Designing a nanobody against a MaoC family dehydratase

The target is a MaoC family dehydratase from Actinomycetes.

Target sequence: MTPVPEPAGTRHLTLDTALAWAEVVDDRNPLHTDPEFAATTRFQRPIAHGSLLFALICDALQQGGAHHGDLTVRFRAPVPLGSTVALERDGAGVRLRCGDHRPVDVTWSPTPADPPSKEHSP

Starting nanobody, numbered sequentially rather than by an antibody scheme: QVQLQESGGGLVQAGGSLRLSCAASGRTSGILQMGWFRQAPGTEREFVAAIIWSSGRTYYADSVKGRFTISIDKAKNTVYLQMNSLKPEDTAVYYCAAVAELNPNEIKLYWGQGTQVTVSS

The predicted pose of the binder on its target:
């Protein structure tokens, strides 16, 4: 048994995080990067990029040993910057929690890493 | 949905080169990034290279830096992997992957079927 850390981890999502991510993905939508613009919206704060949350989920899957599979992330509610999200083990997959809410639905269906041997007959 | 079709795999001598292609079709307007992974028998699937669709920024595994180059042709929705100075250790099934936004509330990871690359000594 390896001393693998719990797949659950917390991430504090800051404006600096969002600005760094905006550079990586070339998405500077002010809803994610500009607090004055975000204050005029119903969210009142900048919200995290969906692609950032997707990347955090992918990282959590890899940390838990996931190799290959089908991943779908559905965004049910915004995650404002300043929030802390928890990435928690969910069977072979993960879930993302923000406080008492689950702002995203994660569907992960792993594919076997390597077949044991080749089938020779139909 | 997004469909990925790899091509360009095959048998090559050590020191040789191959160019892999992966054409994306279907609902491709939301592609955020594409990349390549590989898996040899009995091993974990490993990352090879990725490219951010909008910015062209590239990332490589240390084991392939300087030998492999990822590139895109946006007009053809195609990603390429130029593999030079191939080694027997590069032998694997190479999988194309794409991350795509299907709608504002959904991001999905897609995989191709894989293409075999075999490097003989």

All structures and outcomes here are computed predictions, not measurements.

The first design changes Leu32 to Phe in CDR1 of the starting nanobody, which serves as the template, the best design so far. It underperforms in silico. Leu32 only grazes the target's Ser51, and with Phe the nanobody has no reliably predicted position on the target. The larger ring may be hard to accommodate, though so slight a contact explains little.

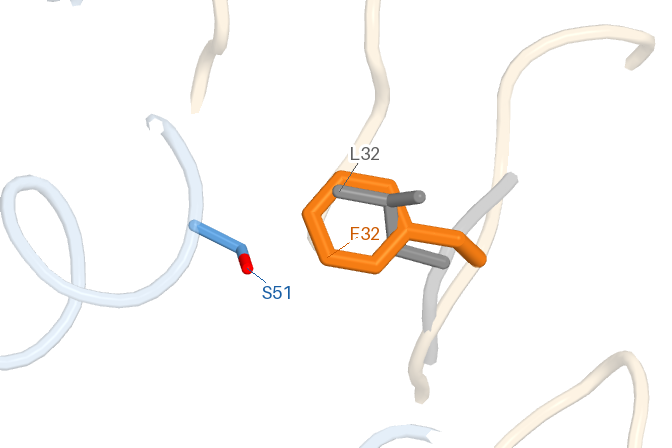
Leu32 to Phe near target Ser51, with the old side chain in gray, the new one in orange and target residues in blue. In every panel, a dashed line is a polar contact in that particular model; the text follows the consensus of the predictions, so the two can differ.

Changing Ser54 to Ile in CDR2 together with Leu109 to Val in CDR3 also underperforms in silico. In the template, Ser54 hydrogen-bonds to the backbone of target Val25, while Leu109 packs against target Leu71 and pairs with its backbone. Ile has no hydroxyl and Val has a shorter reach, so either edit could be responsible, and the new complex is too uncertain to inspect.

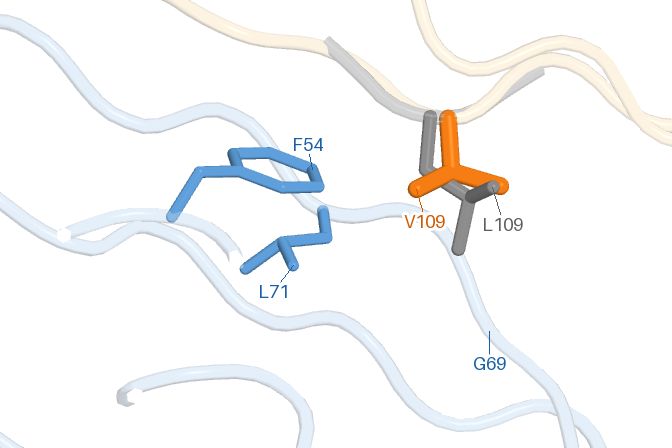
Leu109 to Val, overlaid on the template's pose, with target Phe54, Gly69 and Leu71.

Two CDR3 edits, Asn105 to Glu and Glu106 to Asp, give a design that underperforms the template in silico. Asn105 makes a backbone hydrogen bond with target Phe75, and Glu106 lies against target Thr72 and forms a salt bridge with target Arg74. No dependable arrangement emerges for the variant. The shorter Asp may fit less well, or the added charge at 105 may be unwelcome.

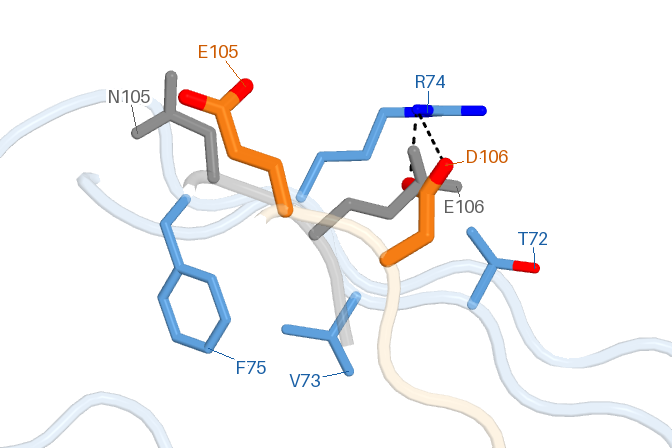
Asn105 to Glu and Glu106 to Asp beside target residues Thr72 through Phe75.

With Glu101 to Gln in CDR3, the nanobody outperforms the template in silico. Neither residue keeps a steady contact with the target, so the contacts do not explain the gain. Removing a negative charge at nearly constant size may act indirectly, through loop shape or longer-range electrostatics. This design becomes the template.

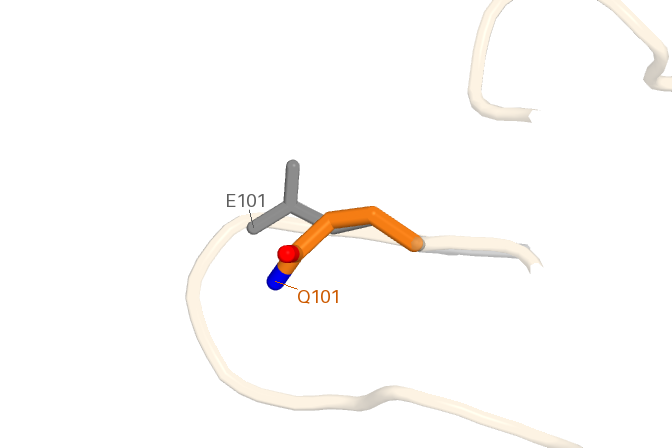
Glu101 to Gln, with no target residue near enough to draw.

The next design combines Ile52 to Gly and Ser54 to Val in CDR2, and it underperforms in silico. Ile52 rests on the target's helical Val24 and Val25, beside the hydrogen bond from Ser54. Gly removes a hydrophobic side chain and Val removes a hydroxyl. Either loss could explain why the variant cannot be placed with confidence.

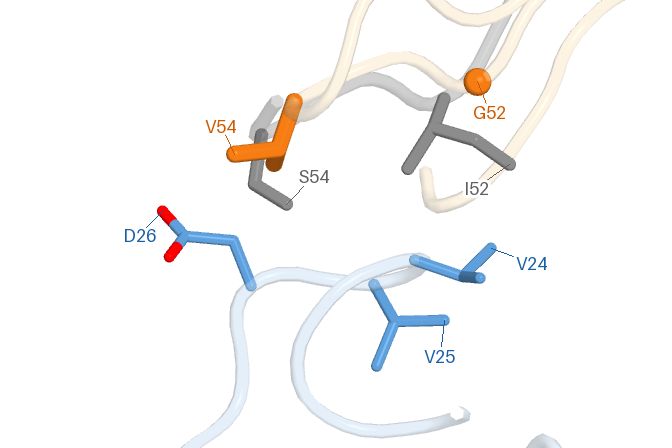
Ile52 to Gly and Ser54 to Val near target Val24, Val25 and Asp26.

Editing Ile107 to Tyr in CDR3 makes the design underperform by a wide margin in silico. Ile107 nestles against target Gly50, Phe54 and Phe75 while its backbone pairs with target Val73. With Tyr, the placement of the nanobody becomes uncertain. This largely nonpolar site probably suits an aliphatic side chain better than a bulky ring with a polar tip.

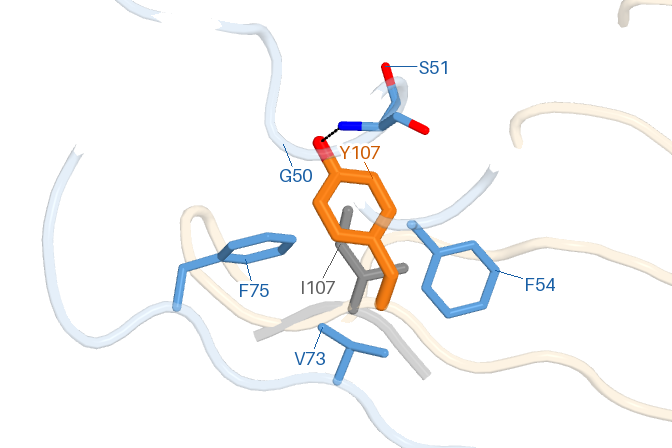
Ile107 to Tyr among target Gly50, Ser51, Phe54, Val73 and Phe75.

A design carrying Asn105 to Ser and Ile107 to Met performs about level with the template in silico. Both positions keep their backbone hydrogen bonds. Met107 still touches target Phe54 and Phe75, and meets Ser51 in place of Gly50. The nanobody shifts, and its Ser54 loses the bond to target Val25. Flexible Met appears able to adapt to the site, at least alongside Ser105, but neither edit is kept.

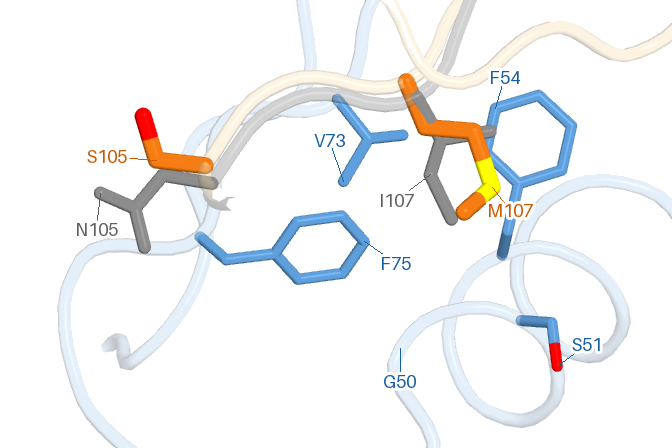
Asn105 to Ser and Ile107 to Met with target Gly50, Ser51, Phe54, Val73 and Phe75.

Glu106 to Tyr, made alone, underperforms severely in silico. The edit removes the acid that pairs with target Arg74 and touches Thr72, and no trustworthy complex is predicted. The lost charge and the bulk of the ring are both candidate causes, which this design cannot separate.

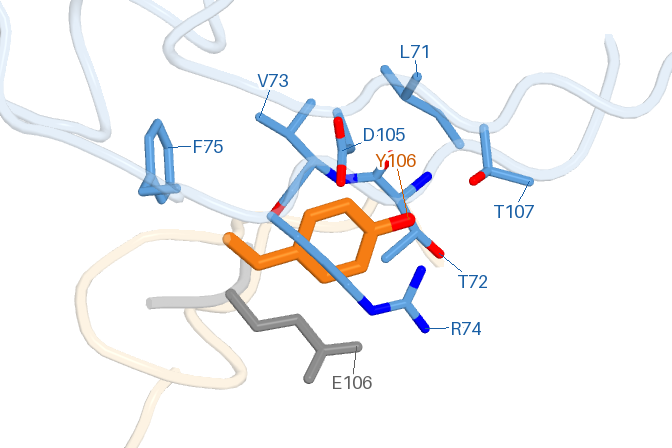
Glu106 to Tyr, overlaid on the template's pose, along target residues Leu71 through Phe75.

Pairing Tyr59 to Phe in CDR2 with Lys108 to Leu in CDR3 likewise underperforms greatly in silico. Tyr59 only brushes target Val24, and Lys108 leans on target Thr72. The variant gives up a hydroxyl and a positive charge and finds no convincing position. These modest contacts do not account for so large a drop.

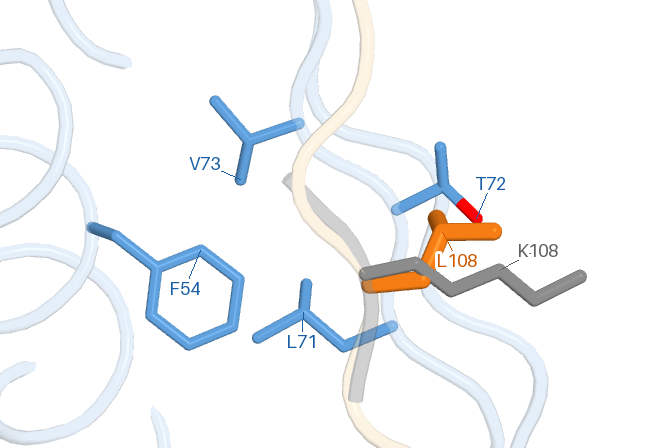
Lys108 to Leu, overlaid on the template's pose, with target Phe54, Leu71, Thr72 and Val73.

When the edit is Glu106 to Ile, the design outperforms the template in silico. Ile106 packs against target Arg74 without the salt bridge or the Thr72 contact, and the nanobody's Asn105 gains a further hydrogen bond to the backbone of target Phe75. The salt bridge is thus dispensable, which points to shape as the trouble with Tyr. Beta-branched residues favor an extended backbone, so Ile may help CDR3 lie along the target's strand. Ile106 joins Gln101 in the template.

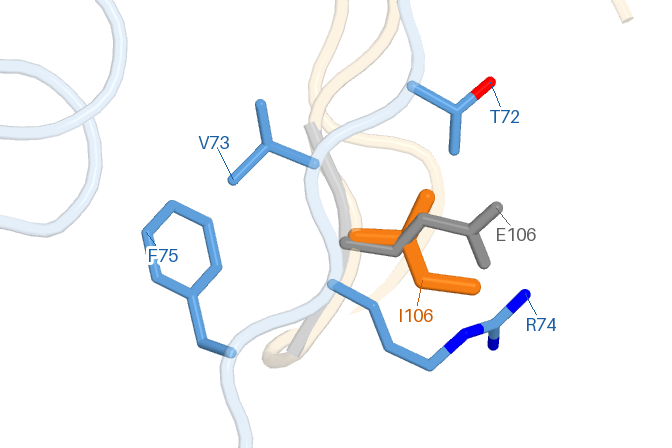
Glu106 to Ile beside target Thr72, Val73, Arg74 and Phe75.

Arg57 to Lys in CDR2, combined with Ile106 to Met, underperforms this new template in silico. Arg57 packs against target Val24, whereas Lys only skims Glu23 and Val24. Met106 reaches both Thr72 and Arg74 of the target, but the nanobody moves and the extra bond from its Asn105 disappears. Looser CDR2 contact or the loss of branching at 106 could each contribute.

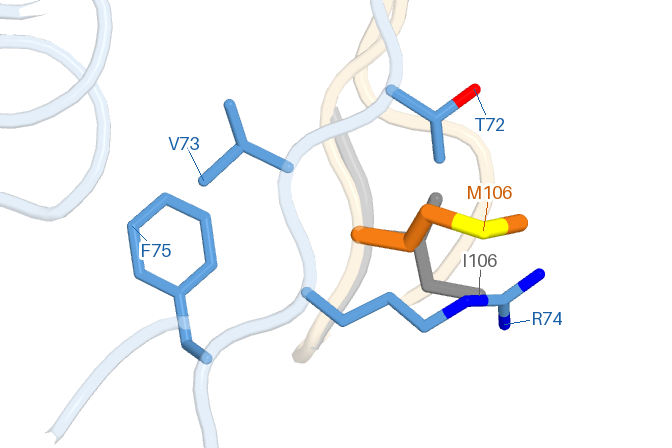
Ile106 to Met beside target residues Thr72 through Phe75.

Ile107 to Tyr is now tried with Ile106 next door, and it underperforms in silico. This time the complex can be inspected. Tyr keeps the contacts of Ile with target Ser51, Phe54, Val73 and Phe75 and adds Gly50, but the nanobody is repositioned. Its Tyr59 gains a hydrogen bond to the backbone of target Val24, while its Ser54 and Ser55 lose their bonds to target Val25 and Val24, and its Arg57 comes away from Val24. Making room for the ring seems to cost contacts over in CDR2.

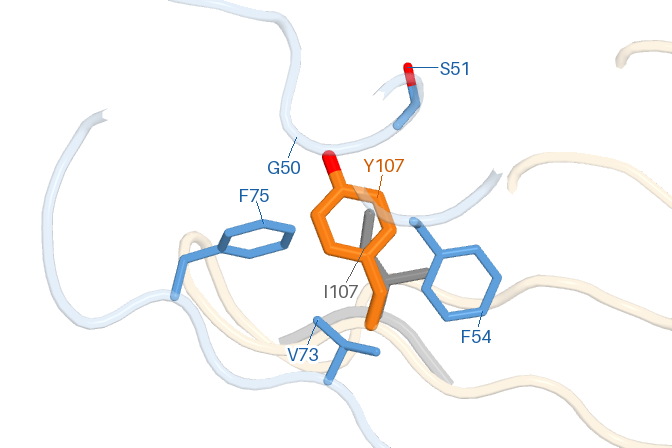
Ile107 to Tyr with target Gly50, Ser51, Phe54, Val73 and Phe75.

Changing Asn105 to Ile leaves performance in silico about the same. The backbone pairing with target Phe75 survives, although the additional hydrogen bond goes, and a shift of the nanobody takes its Lys108 off target Thr72. Position 105 appears to work mainly through its backbone. The template retains Asn.

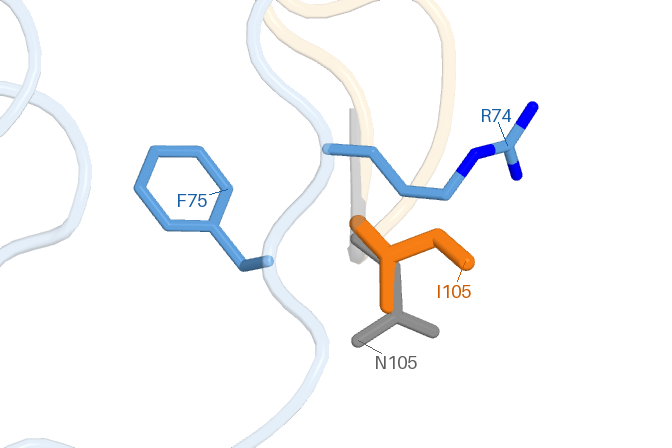
Asn105 to Ile next to target Arg74 and Phe75.

The design with Ile107 to Val underperforms sharply in silico. Val is just one methylene group smaller, yet the prediction no longer settles on a credible complex. It may be too short to fill the space that Ile occupies against target Ser51, Phe54 and Phe75.

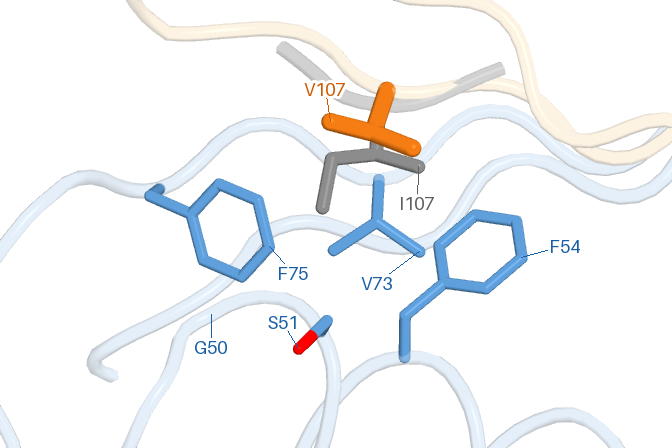
Ile107 to Val among target Gly50, Ser51, Phe54, Val73 and Phe75.

Ser54 to Thr and Leu109 to Asn together far outperform the template in silico. Thr54 preserves the hydrogen bond to the backbone of target Val25, offering the hydroxyl that Ile and Val lack. Asn109 keeps the packing and backbone pairing with target Leu71 and adds hydrogen bonds to the backbone of target Gly69 and Leu71. Elsewhere, the nanobody loses the extra Asn105 bond and the Lys108 contact with target Thr72. An amide suits the exposed backbone groups of a strand edge, which plausibly explains the gain, but neither edit is tested alone. Both enter the template.

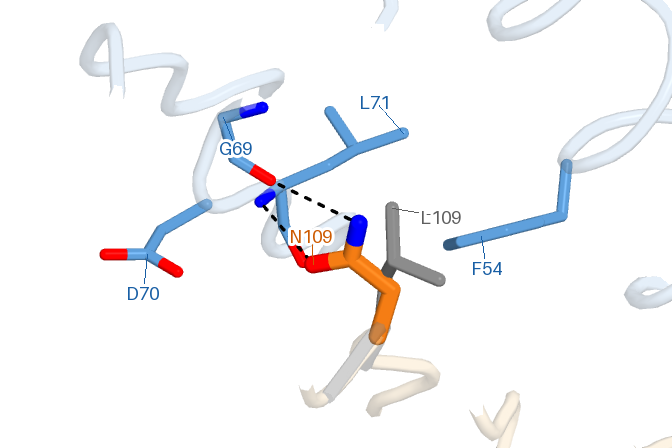
Leu109 to Asn with target Phe54, Gly69, Asp70 and Leu71.

Ile107 to Leu yields a design that underperforms in silico. Leu keeps the backbone bond with target Val73 and the packing against Gly50, Phe54 and Phe75, but it misses Ser51. Since the two side chains are isomers, the result suggests that the site is sensitive to shape as well as size.

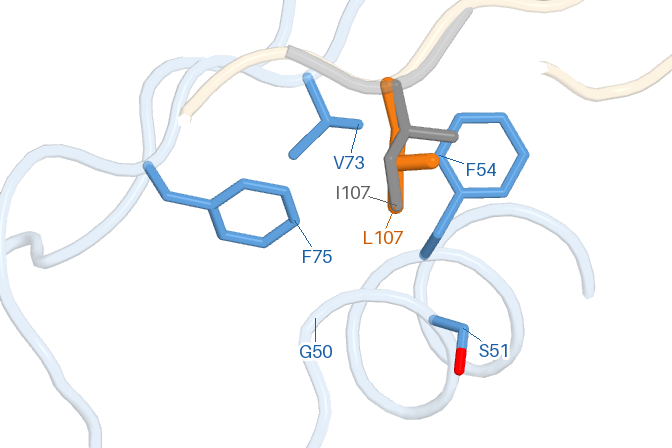
Ile107 to Leu among target Gly50, Ser51, Phe54, Val73 and Phe75.

In CDR2, Ser55 to Asp underperforms the template heavily in silico. Ser55 hydrogen-bonds to the backbone of target Val24 and touches Val25, while Asp holds no lasting contact. The nanobody shifts, so that its Lys108 regains target Thr72 but its Thr54 loses the bond to target Val25. A likely reason is that a carboxylate cannot donate a hydrogen bond and may be repelled by the target's nearby Glu23 and Asp26.

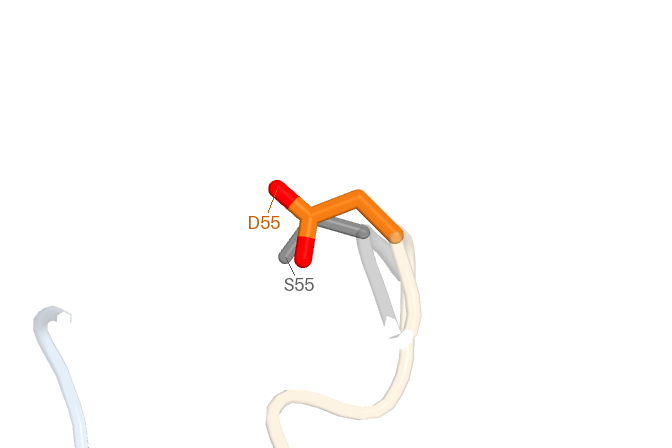
Ser55 to Asp, with the old nanobody overlaid on the new pose and no target residue near enough to draw.

With Ile106 to Ser, the design underperforms in silico. Both residues touch target Arg74, so the contacts alone do not explain the difference. Ser offers less nonpolar surface and less preference for an extended backbone, in keeping with the proposed role of Ile.

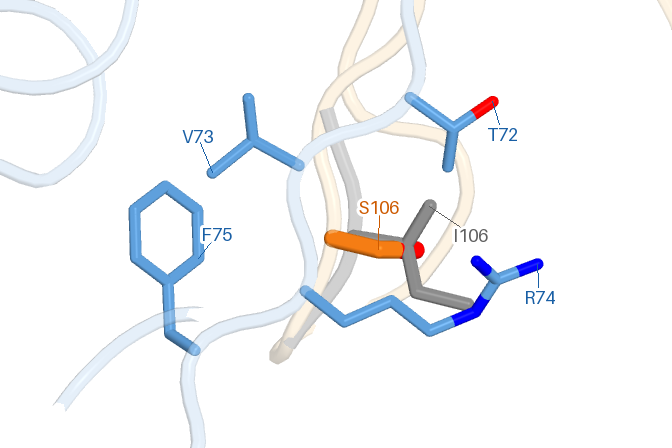
Ile106 to Ser beside target residues Thr72 through Phe75.

The best design overall carries Ser54 to Thr, Glu101 to Gln, Glu106 to Ile and Leu109 to Asn. It far outperforms the starting nanobody in silico, and its interface is predicted with confidence.

Final sequence: QVQLQESGGGLVQAGGSLRLSCAASGRTSGILQMGWFRQAPGTEREFVAAIIWTSGRTYYADSVKGRFTISIDKAKNTVYLQMNSLKPEDTAVYYCAAVAQLNPNIIKNYWGQGTQVTVSS

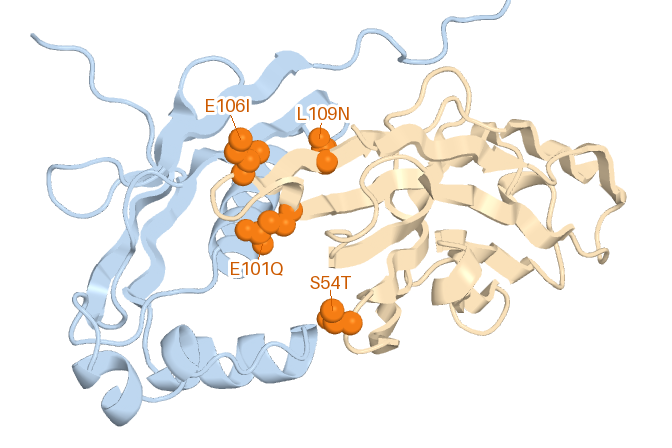
The whole final complex, with the target in pale blue, the nanobody in pale orange and the side chains that differ from the start as orange spheres.

Against this target, the predictions favor a CDR3 that runs along the target's strand, with binder positions 105, 107 and 109 pairing through their backbones with target Phe75, Val73 and Leu71. Position 105 tolerates different neutral side chains. Position 106 does best with branched, nonpolar Ile against target Arg74, and 107 with Ile against target Phe54 and Phe75. At 109, an Asn that bonds to the target's backbone is favored, as tested together with Thr54. The binder's Val99 on target Phe54, and its framework Arg45 and Trp111 on target His68, complete this surface but are never varied.

At target Glu23 through Val25, the predictions favor small hydroxyl-bearing residues at binder positions 54 and 55, accompanied by hydrophobic Ile52 and by Arg57, which forms a salt bridge with target Glu23. Away from direct contact, Gln is preferred to Glu at binder position 101. The binder edits to avoid are Asp at 55, Phe at 32, Tyr or Ser at 106, and Tyr, Val or even Leu at 107.